The target was a bacterial zinc-transporting ATPase, possibly a single domain of it: MTLRMFFCCLLFSGAVLAQQQSPEPPSRQAPEPALAPQPVVLRTDTIAVAGRCKHCKKRIEQTLRELEGVSQAEWDVASKRLVVTYDPERLNRRTIQERLAAVGHDTEEIPAPDDAYAKLPKCCRYRPQ

The starting design was a 76-residue minibinder: NNYLRRLVKRMRRQIYEIKRYYGPGSPEQRRNIRIIIENLELLYEIVIKQGGGSREAKELLRMIREALREARRTLQ

The site consisted mainly of an extended loop of the target, L35 to L42, and a neighboring patch that included E68 to Q72, T85 and D87. The binder met it with two helices. Helix 1 ran from the patch along the loop, while helix 2 flanked the target's P39 and L42 and reached its S71 and Q72. All structures here were modeled, so every effect on binding is a prediction rather than a measurement.

The first candidate carried I35V, in helix 2, where the isoleucine had rested against the target's P39. Predicted binding was essentially unchanged, and the starting sequence remained the working design. Valine still reached the proline, which suggests that the extra carbon of isoleucine contributed little.

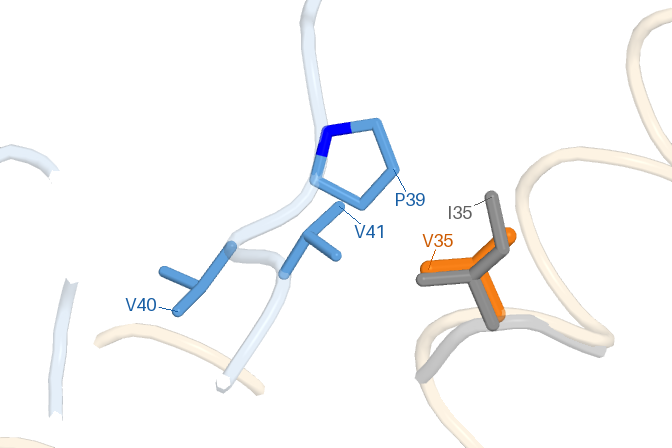
I35V beside the target's P39, V40 and V41, with the old side chain in gray, the new one in orange and target residues in blue. The close-ups each come from a single predicted structure, whose polar contacts are dashed; only those that persist from model to model count as bonds in the text.

Next came Y21K with Q50E. In helix 1, Y21 had lain against the target's A36 and P37; in helix 2, Q50 had hydrogen-bonded to its Q72 and the backbone of S71. This candidate was a far poorer predicted binder, and no reliable bound arrangement emerged. Lysine lacks a flat ring to lay against proline, and glutamate cannot donate hydrogen bonds as glutamine does. Either change, or both, could have been responsible.

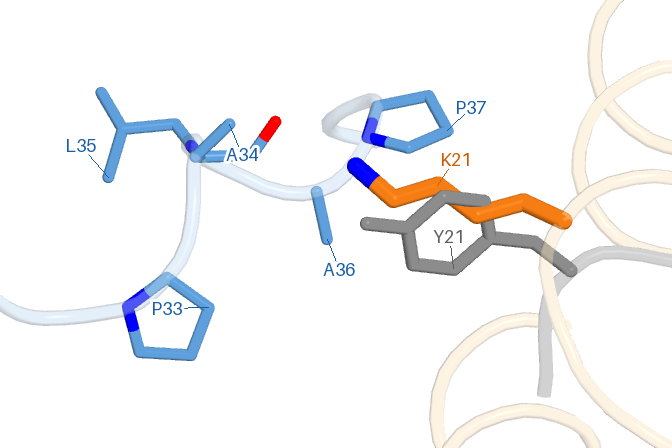
Y21K and the target's loop from P33 to P37.

Y3H altered the start of helix 1, where tyrosine had covered the target's G69 and V70. It underperformed in silico. Histidine only grazed those residues and the nearby R65 and E68, so the smaller, more polar ring probably covered this stretch of loop less well.

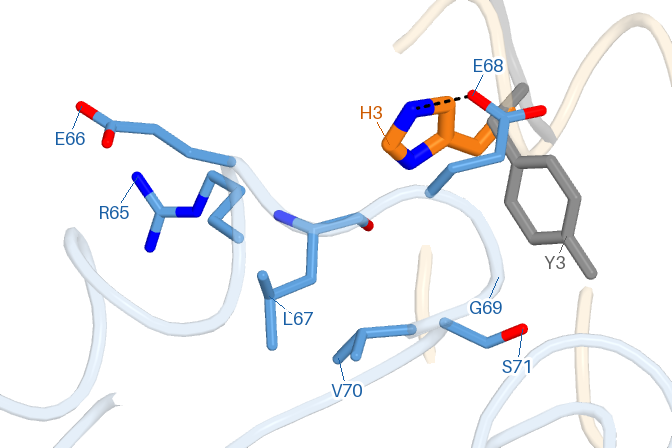
Y3H with target residues R65 to S71.

One position along, L4I replaced a leucine that had touched the target's S71. The substitution was expected to reduce affinity. Isoleucine kept that contact and the binder's Y3 also reached S71, while its R10 came near the like-charged R90 of the target. These shifts did not clearly explain the loss, although isoleucine, which branches close to the backbone, may have suited the helix less well.

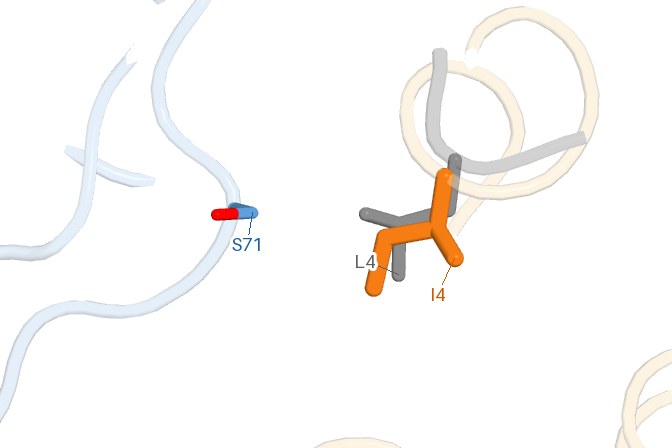
L4I next to the target's S71.

I18P and L43Q were then tried together. I18, in helix 1, had packed against the target's P37, and L43, in helix 2, against the target's L42. The pair underperformed severely in silico, and the binder could not be placed with confidence. Proline interrupts the backbone hydrogen bonding of a helix, and glutamine brings a polar group to a greasy contact, so both were plausible causes.

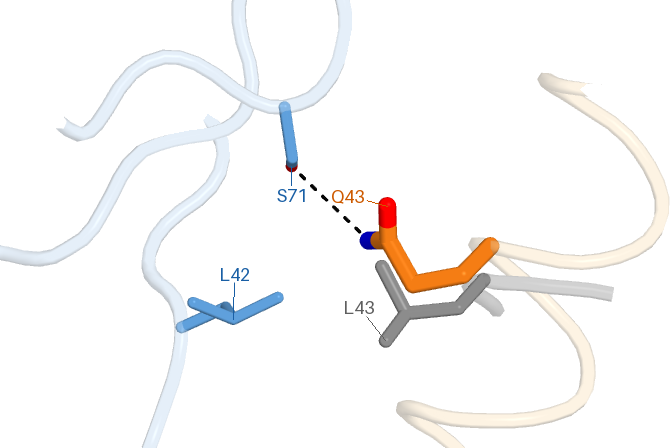
L43Q near the target's L42 and S71.

Another candidate combined I18P, again replacing the isoleucine on the target's P37, with E28K, at a helix 2 position that had no lasting contact with the target. It was a poorer predicted binder than the working design. Neither new residue held a contact, although the binder's E17 now met the target's P37, its Y21 met L35, and its R10 again approached R90. The proline was the likelier cause, but it was never tested alone.

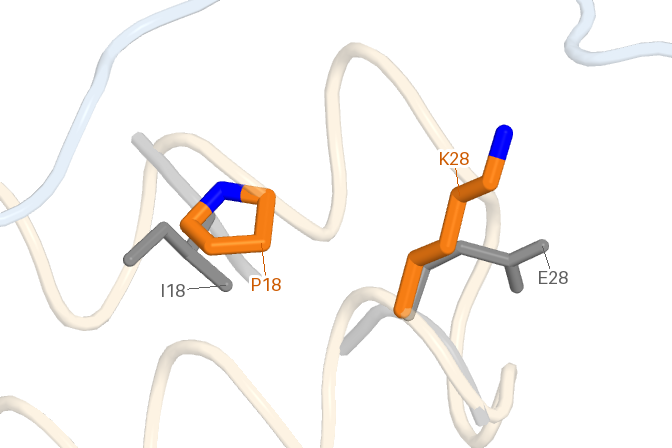
I18P and E28K, with the old binder laid onto the new pose and no target residue close enough to draw.

I36R changed another of the helix 2 residues that sat against the target's P39. Expected affinity fell sharply, and the modeling gave no dependable complex. A long, charged arginine was probably a poor replacement for a compact hydrophobic side chain beside the proline ring.

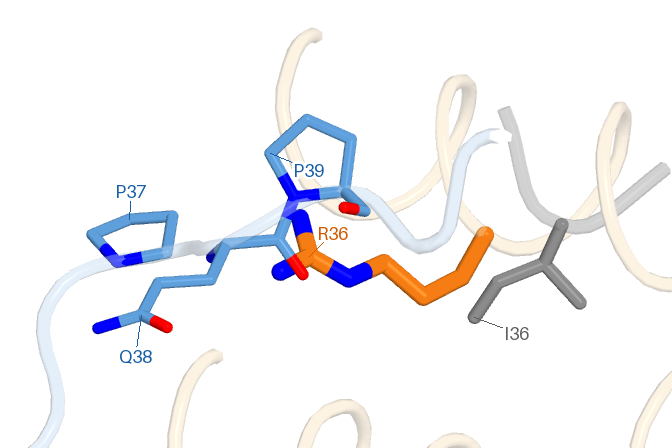
I36R with the target's P37, Q38 and P39.

The following candidate paired Q14W with L42N. Q14, in helix 1, had hydrogen-bonded to the backbone of the target's Q38 and V40 and touched P39, while the binder's L42, in helix 2, had packed against the target's own L42. The combination underperformed in silico and left the binding geometry uncertain. Tryptophan cannot reproduce an amide's paired donor and acceptor, and asparagine is a poor partner for leucine, but their effects could not be separated.

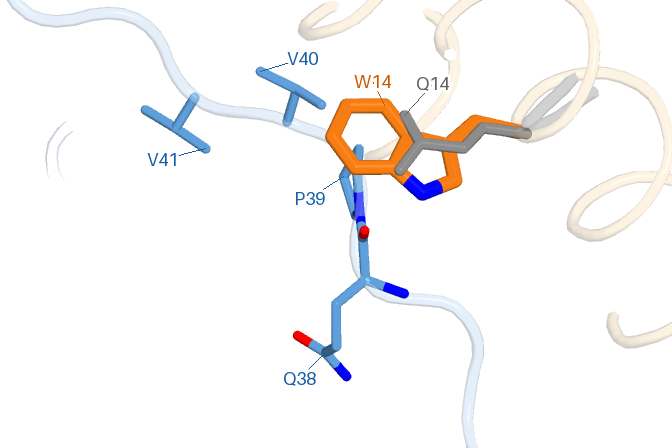
Q14W with the target's Q38 to V41, the variant laid onto the earlier design's pose.

L42A addressed that same leucine-to-leucine contact on its own. This candidate was a poorer predicted binder, also without a trustworthy placement. Taken with the asparagine variant, it suggested that the binder's position 42 needed enough nonpolar bulk to meet the target's leucine.

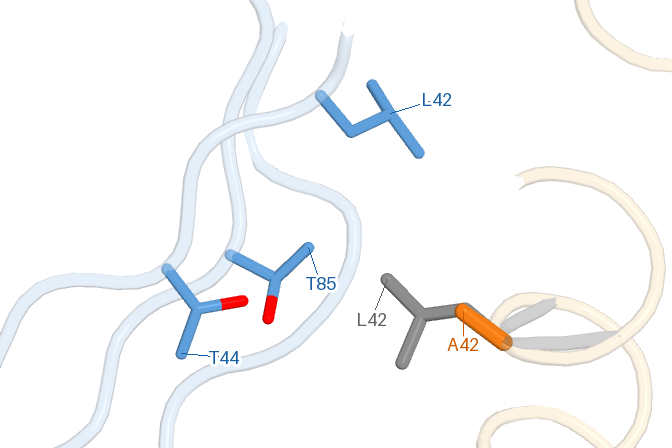
L42A near the target's L42, T44 and T85, the variant laid onto the earlier design's pose.

N1S and N32M came next. N1, at the binder's tip, had made no consistent contact, whereas N32, in helix 2, had touched the target's P39. The candidate outperformed the starting sequence in silico and became the working design. S1 stayed clear of the target, and M32 kept the contact with P39. Methionine's flexible, nonpolar chain probably suited the proline better than an amide, though the serine could have contributed. The binder's R10 neared the target's R90 here too, so that proximity did not rule out a gain.

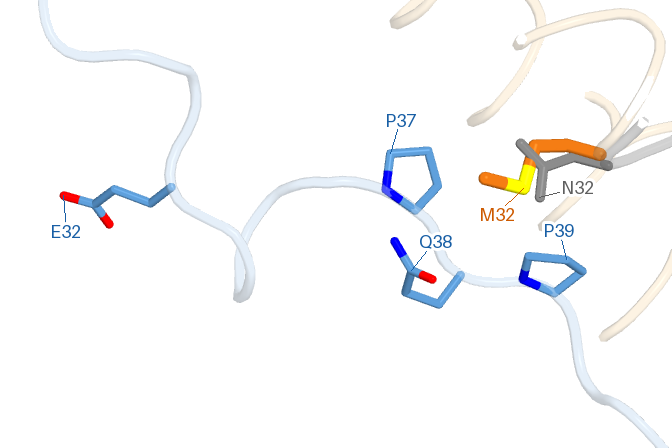
N32M with the target's E32, P37, Q38 and P39.

Q14N shortened by one carbon the helix 1 residue that had touched the target's P39 and bonded to the backbone of Q38 and V40. It was expected to enhance affinity greatly and was carried forward. Asparagine kept those interactions and also packed against V40. Nearby, the binder's L7 left V40, and its N39 traded a hydrogen bond to V40 and contact with the target's L42 for packing on V41. The shorter amide may have let the loop settle more snugly against the helix while still satisfying its backbone.

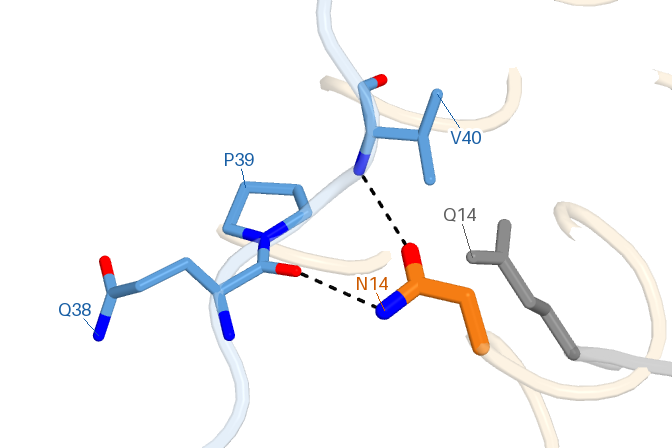
Q14N facing the target's Q38, P39 and V40.

M11L was then combined with N14Q, which restored the glutamine. Both old residues had packed against the target's V40, and N14 had also touched P39 and bonded to the loop backbone. The result was a much poorer predicted binder. L11 still touched V40, but Q14 lost that packing while keeping the hydrogen bonds, and the binder's L7 and N39 largely returned to their earlier contacts. Undoing Q14N could account for the drop, leaving the effect of leucine unknown.

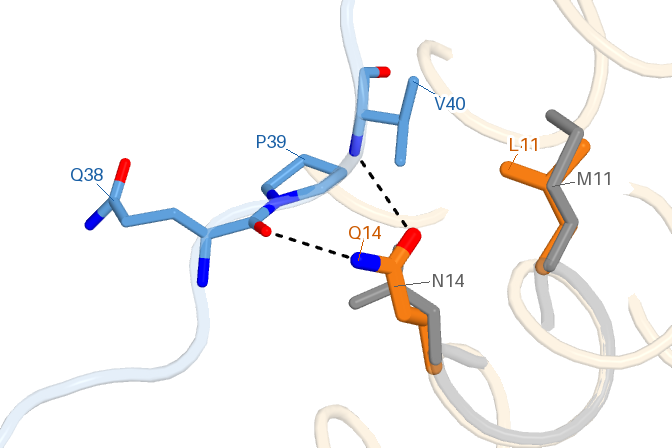
N14Q and M11L with the target's Q38, P39 and V40.

In helix 2, I46M replaced an isoleucine nestled against the target's S71, Q72 and T85. It underperformed the working design by a wide margin in silico. Methionine touched the same residues, so the contacts alone offered no explanation. Perhaps the stiffer, branched isoleucine fitted this strand surface in a way that a flexible chain could not.

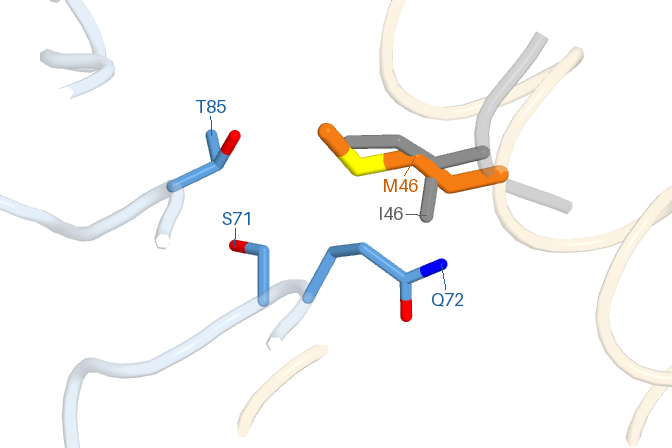
I46M against the target's S71, Q72 and T85.

M11F and E17A both lay in helix 1, where M11 had touched the target's V40 and E17 its P37. Together they were expected to enhance affinity, and both entered the working design. Each new residue kept its predecessor's partner, and the binder's R10 was no longer close to the target's R90. Phenylalanine may have covered the valine more fully, while alanine favors helices and removed a charge beside the proline. Neither could be credited individually.

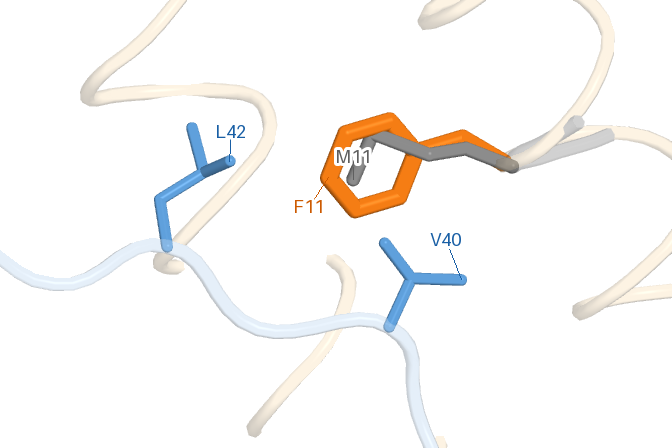
M11F near the target's V40 and L42.

L4R and L7F replaced helix 1 leucines that had contacted the target's S71 and L42, respectively. The candidate performed about the same in silico and was not adopted. R4 had no stable partner, whereas F7 reached the target's V40, L42 and D87. The binder's Y3 shifted from V70 toward E68 and R90 and hydrogen-bonded to D87, while its I18 lost P39 and its Y22 lost a hydrogen bond to the backbone of P37. Gains and losses may have canceled out.

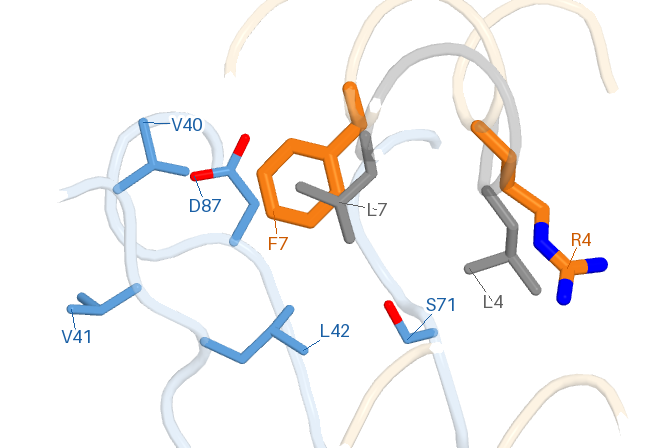
L7F and L4R with the target's V40, V41, L42, S71 and D87.

N14A removed the amide that had bonded to the backbone of the target's Q38 and V40 and packed against P39 and V40. It was a poorer predicted binder. Alanine merely brushed Q38 and V40, and farther along the binder, I18 lost P39 and Y22 lost its bond to P37. The asparagine's advantage therefore seemed to involve hydrogen bonding as well as small size.

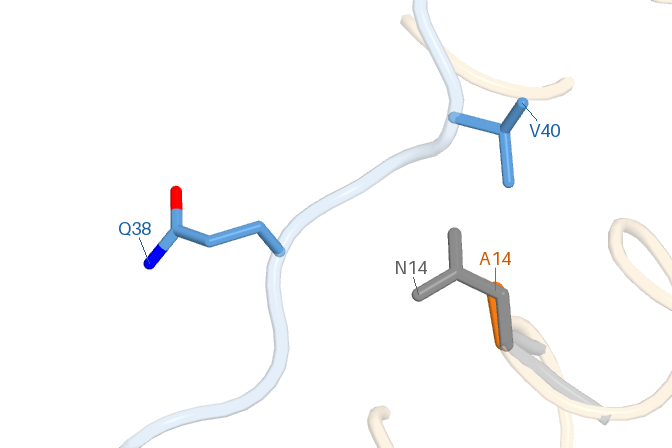
N14A beside the target's Q38 and V40, with the old binder laid onto the new pose.

The best design overall carried N1S, M11F, Q14N, E17A and N32M. It was a far better predicted binder than the starting design, and its interface was modeled with confidence: SNYLRRLVKRFRRNIYAIKRYYGPGSPEQRRMIRIIIENLELLYEIVIKQGGGSREAKELLRMIREALREARRTLQ

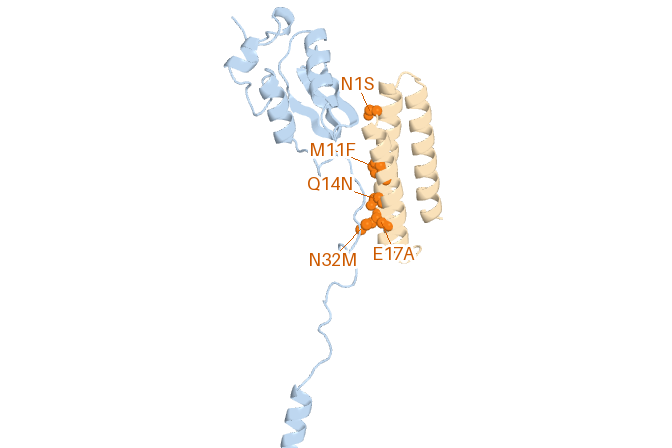
The whole final complex, with the target in pale blue, the binder in pale orange and side chains that differ from the start as orange spheres.

The predictions favored a binder that held the target's P37 to L42 loop with nonpolar side chains and offered a short amide to its backbone. Asparagine at binder position 14 gave the clearest gain, doing better than glutamine or alanine. Around it, the preferred design set I18 and Y21 against the target's P37, M32 and I36 against P39, and the binder's L42 against the target's L42, with F11 on V40. Support for F11, A17 and M32, and for keeping I18 and Y21, came only from paired substitutions, and position 35 accepted either isoleucine or valine.

On the neighboring patch, the models preferred tyrosine at binder position 3, leucine over isoleucine at 4, and isoleucine over methionine at 46. The binder's Q50 bonded to the backbone of the target's S71, and its R6, R10 and K49 formed salt bridges with the target's acidic residues, though those charged positions were never varied. The predictions argued against arginine at binder position 36, a small or polar residue at 42 and, less certainly, proline within helix 1.